# Editing a nanobody against ribosomal protein uL13

The starting design was a 120-residue nanobody, modelled against uL13, a protein of the large subunit of the bacterial ribosome. All structures and binding outcomes here were computed, and none was measured.

Target sequence: MKTAVQRKVEVIDAADAPLGRLASRAAVLLIGKHKANYAPNADAGDFVHIKNAAKIKLTGKKRQQKVYKWYTGYQGGLRTEPLKSVIAKSPAEVIKKAVKNMLPKNTFQTPRLRRLRITD

Starting nanobody: QVQLQESGGGLVQPGGSLRLSCAASGSSIRLYDMGWYRQDPGKGRELVALIMDEGSTHYAGSVKGRFTISRDNAKNTVYLEMSSLKPEDTAVYYCNAVKDISDYGKEEFWGQGTQVTVSS

The predicted pose of the binder on its target:
Amino acid sequence: MKTAVQRKVEVIDAADAPLGRLASRAAVLLIGKHKANYAPNADAGDFVHIKNAAKIKLTGKKRQQKVYKWYTGYQGGLRTEPLKSVIAKSPAEVIKKAVKNMLPKNTFQTPRLRRLRITD
Amino acid sequence: QVQLQESGGGLVQPGGSLRLSCAASGSSIRLYDMGWYRQDPGKGRELVALIMDEGSTHYAGSVKGRFTISRDNAKNTVYLEMSSLKPEDTAVYYCNAVKDISDYGKEEFWGQGTQVTVSS
């Protein structure tokens, strides 16, 4: 008989939370480093629900000055947009990218991101 | 494109039971992680239960042991069996479908919600 991994649903309130701190906390929970049974070769991380995503707080000069770059696929090429403006349009995507950047790049990254749920 | 329609809400006494249904159309839910959220007026949406595309289920601490999420991919429908209902469970309940596509985003769809009211 196999014992299934026990995963809790952890809740983080993004309201007035600095993006980097929020993303770091989510990453710890998704990895499972908070658990006594943590092992680097096993994925025992939790589900993480981040609520109030639109209310996140930008801190630090680099994060406030950061721009997103993307390609339009047409004349004029590369576009940039300030992080503050991207947060106003899609706070969930900004948070997801920040969390992804804090996860190890291994076979667990995708399952860990699938356990991340972000709502406004 | 997935369209979600909730049903089964209503008025029920404390201790009572309800079964919510979420009928999907437009596309099969087979590859989607499905979920139920709930929301009081003026507050953010609270995650209630998740059922992953492979069938594993996960619950918020406040409903664990009282609610059961299930899916029937052949009927393209997700259910939430609610028992031992409390006044605190009063909310609009929303069905959610999520499929990760890539690093850049996910397909995410919401239903319109169904009201559950638990009062004596």

Residues are numbered sequentially along each chain, not by an antibody scheme.

The nanobody sat across a strand surface and neighboring helices of the target. Its Leu50, Met52 and His58, in CDR2, gathered around the target's Phe47, while framework residues Tyr37, Leu47 and Trp110 covered the target's Val9, His49 and Thr119. Salt bridges linked the binder's Asp33 in CDR1 to the target's Arg114 and Arg117, Asp53 in CDR2 to Arg114, and Asp103 in CDR3 to Lys100.

Each new design was made from the best one so far, the baseline, and compared with it.

## Around the target's Phe47 and Arg114

The first design, D33W/L50W/D53A/D103E, changed those salt-bridging aspartates along with Leu50, which lay against the target's Phe47 and Arg117. Predicted affinity fell sharply, and the model could not place the nanobody with confidence. Lost acids and bulky tryptophans could both have contributed.

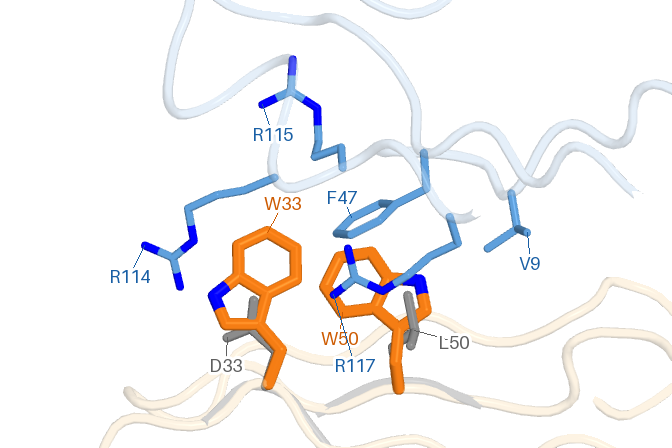
D33W and L50W laid onto the baseline pose near the target's Phe47, Arg114 and Arg117, with old side chains gray, new ones orange and target residues blue. Only one of the repeated predictions is pictured each time, with dashes for its possible hydrogen bonds; the text goes by what most predictions agree on, which may be fewer bonds.

In M52D/D100R/D103P/G105S, Met52 had rested on the target's Phe47, Asp100 had grazed Arg114, Asp103 had paired with Lys100, and Gly105 had no lasting contact. The set was computed to be strongly unfavorable and gave no reliable pose. It took away a hydrophobic contact and a salt bridge together, so the cause could not be separated.

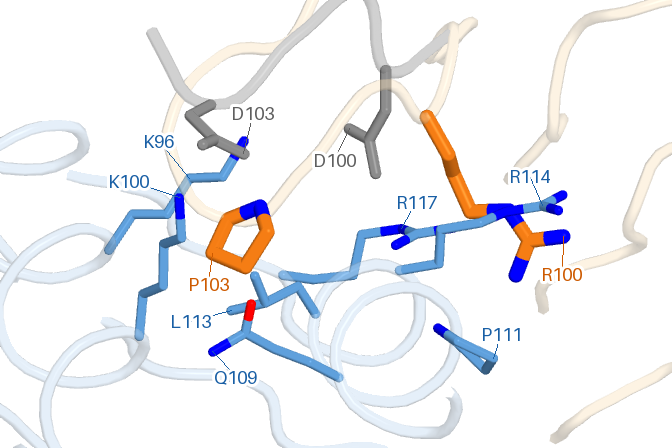
D100R and D103P laid onto the baseline pose near the target's Lys96, Lys100 and Arg114.

M52A/H58W replaced binder residues that both touched the target's Phe47, with His58 also reaching Arg7. By the model, this design was far less likely to bind, and its placement was uncertain. Alanine may have left a gap beside the aromatic ring, or tryptophan may have crowded it.

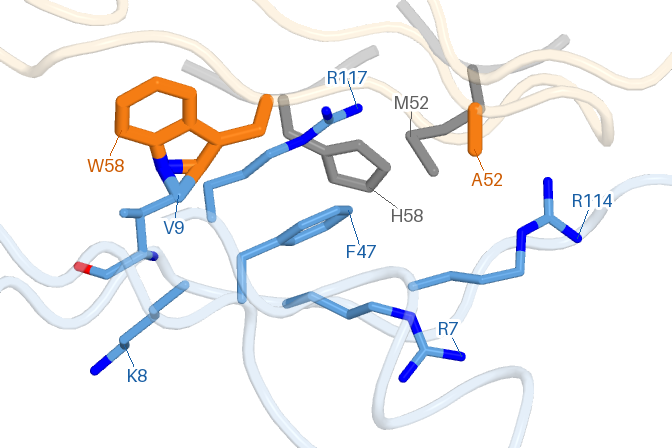
H58W and M52A near the target's Arg7 and Phe47.

M52D/D53V/S102G/G105L changed the Met52 contact with the target's Phe47 and the Asp53 bridge to Arg114, plus Ser102, which brushed Lys96, and the uninvolved Gly105. Predicted affinity decreased steeply, again without a trustworthy pose. Putting a charge beside the phenyl ring and a hydrophobe beside the arginine plausibly mismatched both sites.

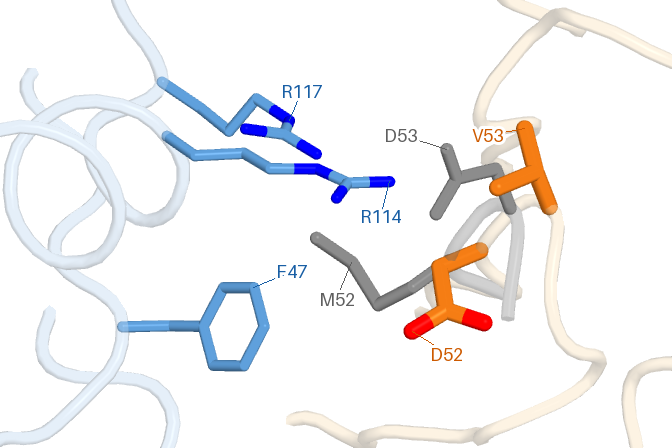
M52D and D53V near the target's Phe47, Arg114 and Arg117.

Next came L50I/D53W/Y104H/G105M. Leu50 had touched the target's Phe47 and Arg117, Asp53 had bridged to Arg114, Tyr104 had skimmed Glu93, and Gly105 had no regular partner. The edits were predicted to impair binding. Ile50 kept leucine's contacts, but Trp53 only grazed Arg114, and neither His104 nor Met105 engaged the target. The missing salt bridge was the likeliest cost.

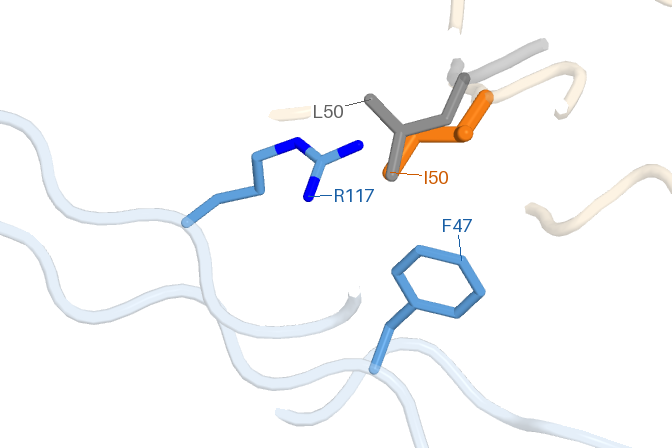
L50I beside the target's Phe47 and Arg117.

D33Q/D100E/S102Q/D103I altered the Asp33 bridges to the target's Arg114 and Arg117, the Asp103 bridge to Lys100, and the light contacts of Asp100 with Arg114 and Ser102 with Lys96. Predicted affinity dropped a long way, and no dependable pose emerged. Glutamine and isoleucine carry no charge, which probably mattered against so basic a surface.

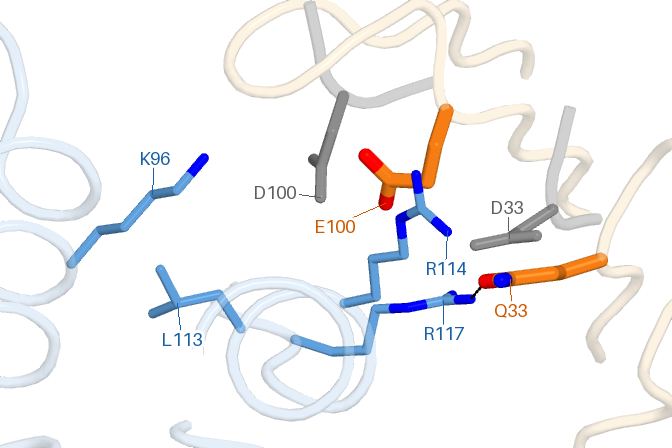
D33Q and D100E near the target's Lys96, Arg114 and Arg117.

## The edges of CDR3 and CDR2

D100E alone lengthened a binder acid that had only brushed the target's Arg114. Predicted affinity was essentially unchanged, and the edit was not kept. Glu100 formed a salt bridge with the target's Lys96, and the binder's Arg45 gained a backbone hydrogen bond to Thr119. Exposed charge pairs often gain little over contact with water, which may explain the flat result.

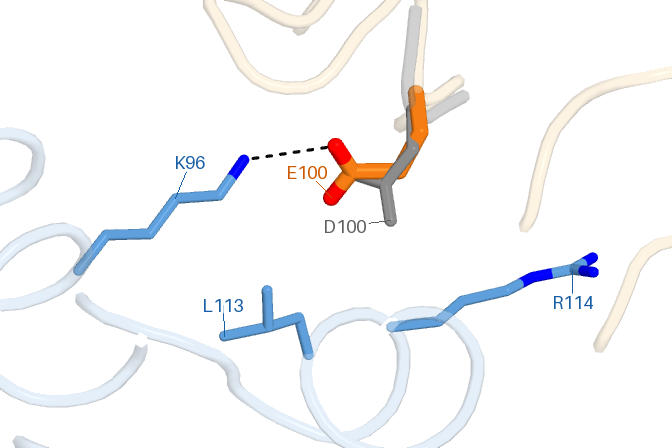
D100E near the target's Lys96, Leu113 and Arg114.

H58D/K106Y replaced the histidine lying against the target's Arg7 and Phe47 and a lysine that just reached Leu116. The pair was computed to be highly unfavorable, leaving the pose unresolved. Aspartate might suit the arginine but would be a poor neighbor for the phenyl ring, although Tyr106 could equally have been responsible.

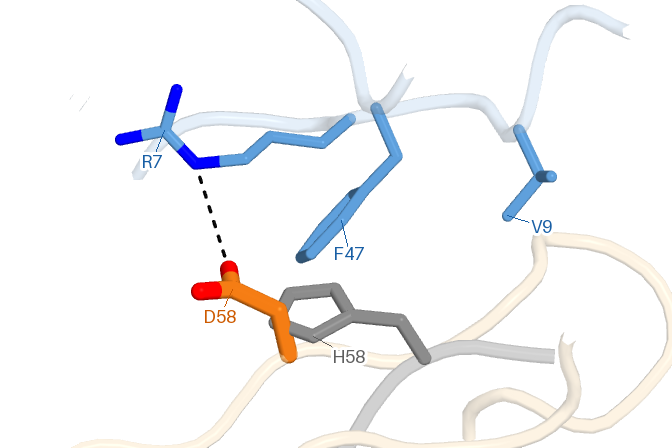
H58D near the target's Arg7, Val9 and Phe47.

E54D/Y104F shortened an acid with no persistent contact and removed the hydroxyl from a tyrosine that skimmed the target's Glu93. Predicted binding stayed about level, so the baseline stood. Asp54 remained unengaged, and Phe104 touched Glu93 and Lys96 only lightly, consistent with conservative changes at the rim.

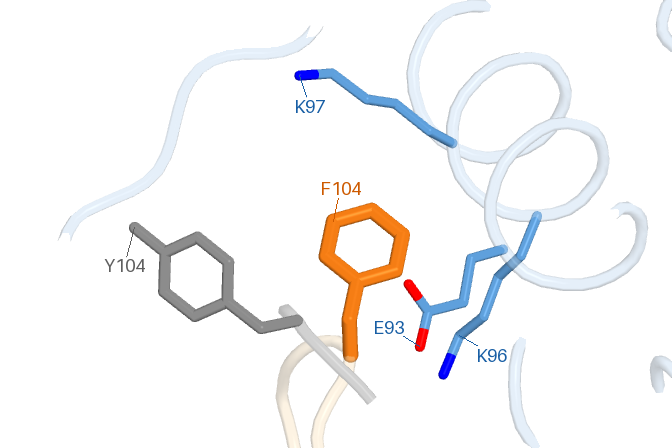
Y104F near the target's Glu93, Lys96 and Lys97.

L50D/K106V changed the leucine against the target's Phe47 and Arg117, and the lysine at the edge of Leu116. The model made binding much less likely and settled on no clear pose. Even with an arginine nearby, burying a carboxylate beside Phe47 was probably costly, though the valine's share was unknown.

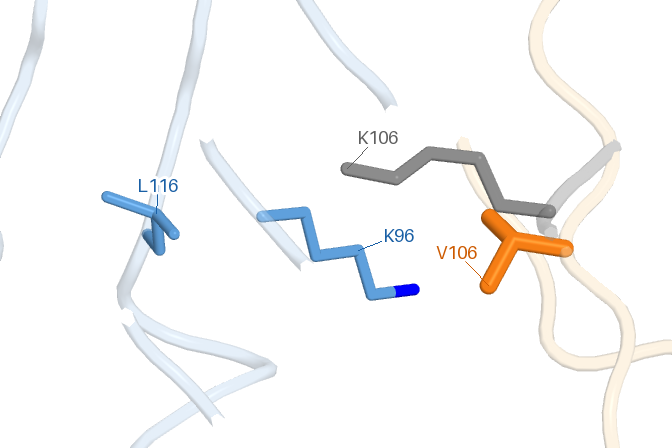
K106V laid onto the baseline pose near the target's Lys96 and Leu116.

## CDR2 and the middle of CDR3

L50P/Y104F revisited Leu50, next to the target's Phe47 and Arg117, and Tyr104, at the fringe of Glu93. Predicted affinity rose, and this design became the baseline. Pro50 kept the Phe47 contact, the binder's Leu47 took over the contact with Arg117, and Phe104 settled against Lys97. Since Y104F had been neutral alongside E54D, the compact proline may have let the surfaces fit differently, but it was never tested alone.

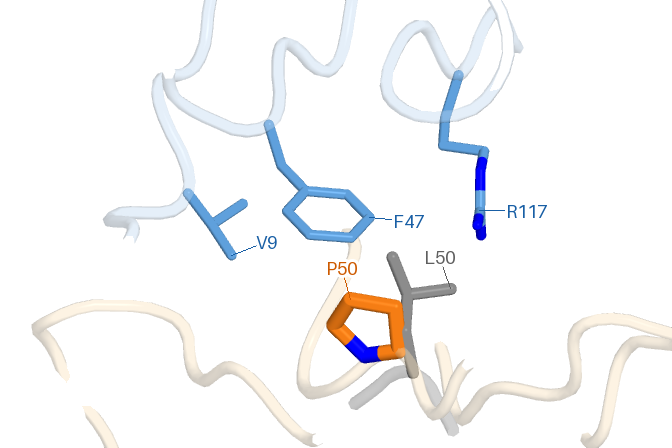
L50P near the target's Val9, Phe47 and Arg117.

In Y59M/V98E/D103Y/F104Q, Tyr59 and Val98 had lightly touched the target's Val9 and Arg117, respectively, while Asp103 had paired with Lys100 and Phe104 had leaned on Lys97. These edits were predicted to impair binding severely. Met59 still brushed Val9 and Glu98 gained a salt bridge to Arg117, but Tyr103 only grazed Trp70 and Tyr71, and Gln104 only Glu93. The new bridge apparently could not make up for losing CDR3's hold on the helical lysines.

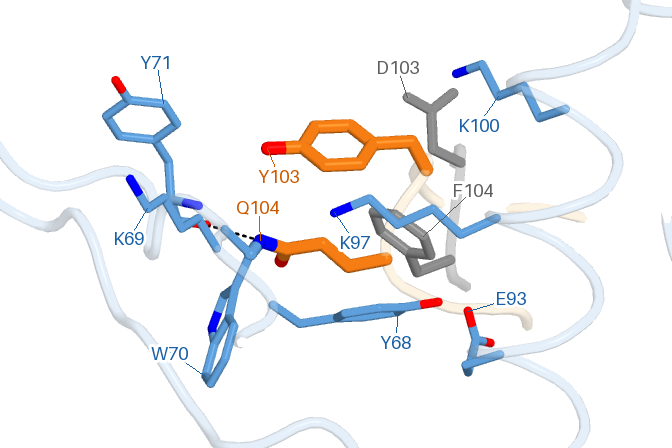
D103Y and F104Q near the target's Trp70, Tyr71, Glu93, Lys97 and Lys100.

D53I/Y59H swapped the aspartate paired with the target's Arg114 and the tyrosine skimming Val9. Predicted affinity decreased. His59 behaved like tyrosine, Ile53 made only faint contact with Arg114, and the binder's Leu47 lost Arg117. The binder's Glu54 picked up a bridge to Arg114, but seemed an incomplete substitute for an acid at 53.

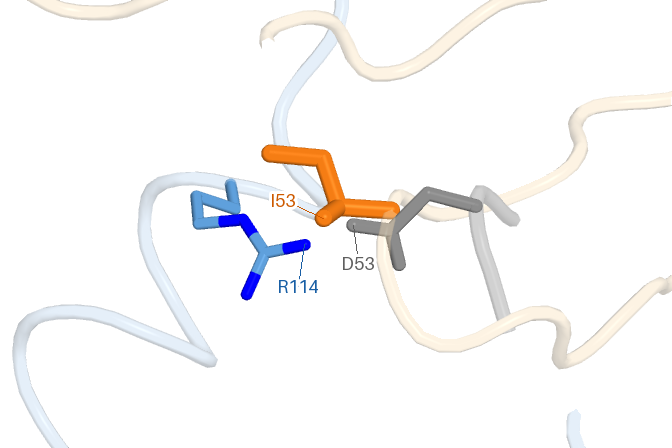
D53I beside the target's Arg114.

D100R reversed the charge of Asp100, which in this baseline formed a salt bridge with the target's Lys96. The edit was computed to be unfavorable. Arg100 found no stable partner, so in this setting it apparently gave up an attraction and added positive charge near a lysine for nothing in return.

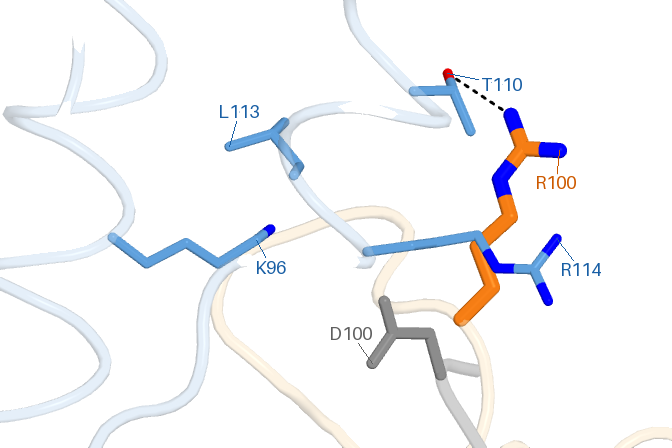
D100R near the target's Lys96, Leu113 and Arg114.

## The target's strands and N-terminal loop

H58T put a smaller side chain where histidine had met the target's Arg7 and Phe47. It was predicted to improve binding and was carried forward. Thr58 kept those contacts and added a hydrogen bond to the Arg7 backbone. Elsewhere, the binder's Phe104 reached Trp70 and its Leu47 let go of Arg117. Threonine's methyl and hydroxyl groups plausibly suited a spot between an aromatic ring and a loop backbone.

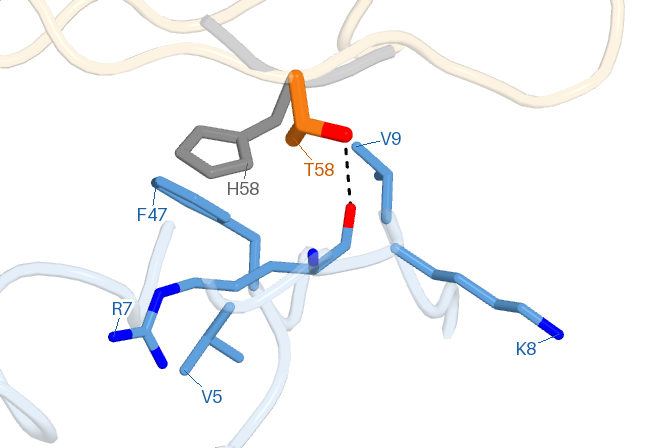
H58T near the target's Arg7, Lys8, Val9 and Phe47.

P50L/K99R/D100Q/G105D changed Pro50 on the target's Phe47, the unengaged Lys99, Asp100 paired with Lys96, and Gly105, which brushed Glu93 and Lys96. Predicted affinity fell substantially. Leu50 and the binder's Asp33 both regained Arg117, and its Asp103 added contacts with Leu113 and the Lys96 backbone. However, Gln100 made only a hydrogen bond to Lys96, Arg99 and Asp105 found no partners, and Phe104 left Trp70. A rearranged CDR3 may have compounded the loss of proline.

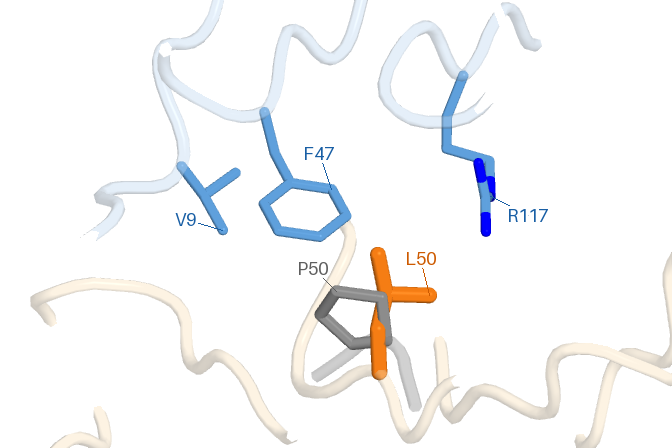
P50L near the target's Val9, Phe47 and Arg117.

P50L/I101L combined the same change beside the target's Phe47 with an edit to an isoleucine that had no consistent contact. By the model, the design was less likely to bind. Leu101 stayed clear of the target, while Leu50 touched Phe47 and Arg117 and the binder's Asp33 bridged to Arg117. These added contacts did not explain the decline.

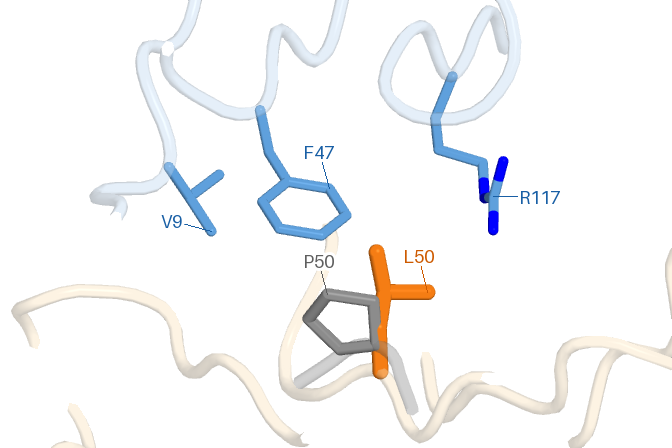
P50L, from the P50L/I101L design, beside the target's Phe47 and Arg117.

P50I/Y59F replaced the proline on the target's Phe47 and the tyrosine grazing Val9. Predicted affinity went down. Phe59 still grazed Val9, while Ile50 reached Phe47 and Arg117, and the binder's Asp33 again paired with Arg117. Each replacement of Pro50 came with other edits, but together they suggested that its shape or rigidity mattered more than reaching Arg117.

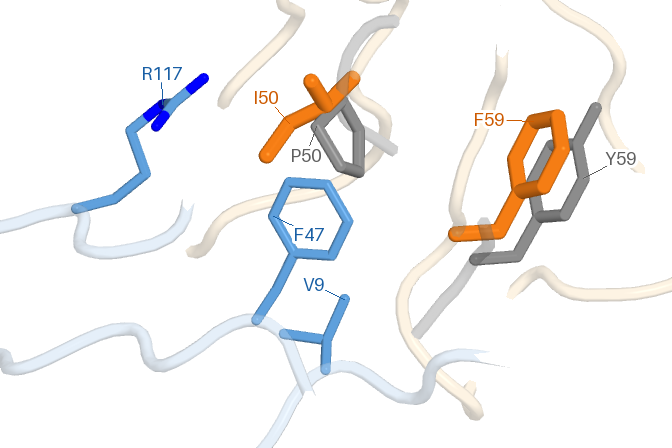
P50I and Y59F near the target's Val9, Phe47 and Arg117.

## Beside the target's Lys96

E54D/T57P/D100R/K106D changed Glu54 and Thr57, neither in regular contact, along with Asp100, paired with the target's Lys96, and Lys106, which skimmed Glu93. Predicted affinity increased, making this the new baseline. Asp106 took over the bridge to Lys96. Arg100 sat close to that lysine's like charge, but lay against Leu113 and hydrogen-bonded to its backbone. Asp54 and Pro57 stayed off the target, the binder's Leu47 regained Arg117, and Thr58 gained contact with Lys8 while losing its hydrogen bond to Arg7.

D100R alone had lowered predicted affinity on an earlier baseline, so Asp106 may have made the arginine useful by offsetting the charge of Lys96. No single edit could be credited.

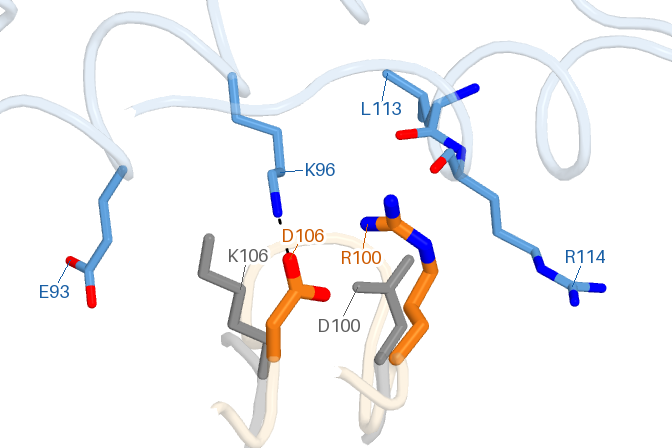
D100R and K106D near the target's Glu93, Lys96, Leu113 and Arg114.

## The assembled interface

That design was the best overall, carrying L50P/E54D/T57P/H58T/D100R/Y104F/K106D. Its modelled interface was confident, and its predicted affinity was far above that of the starting design.

Final nanobody: QVQLQESGGGLVQPGGSLRLSCAASGSSIRLYDMGWYRQDPGKGRELVAPIMDDGSPTYAGSVKGRFTISRDNAKNTVYLEMSSLKPEDTAVYYCNAVKRISDFGDEEFWGQGTQVTVSS

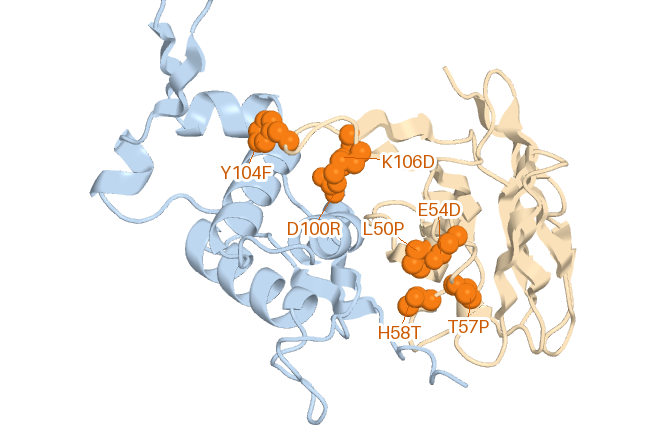
The final complex, with the target pale blue, the binder pale orange and side chains that differ from the start shown as orange spheres.

Around the target's Phe47, the predictions favored compact or flexible uncharged side chains: proline at binder position 50, methionine at 52 and threonine at 58, the only gain traced to a single edit. The binder's Tyr37, Leu47 and Trp110 supplied hydrophobic cover for the neighboring strands, though they were never varied.

On the target's helices, the predictions favored binder acids at 33 and 53 for Arg114, at 103 for Lys100, and at 106 for Lys96. Phenylalanine at 104 lay against the target's Tyr68 and Lys97. Arginine at 100 was favored only in the combination that supplied another acid for Lys96.

The predictions argued against acids or tryptophans beside the target's Phe47, and against giving up the binder's Asp33, Asp53 or Asp103, although that evidence came from combined edits. They also gave little reason to chase contacts for their own sake, since new salt bridges to the target's Arg117 repeatedly appeared in designs with lower predicted affinity.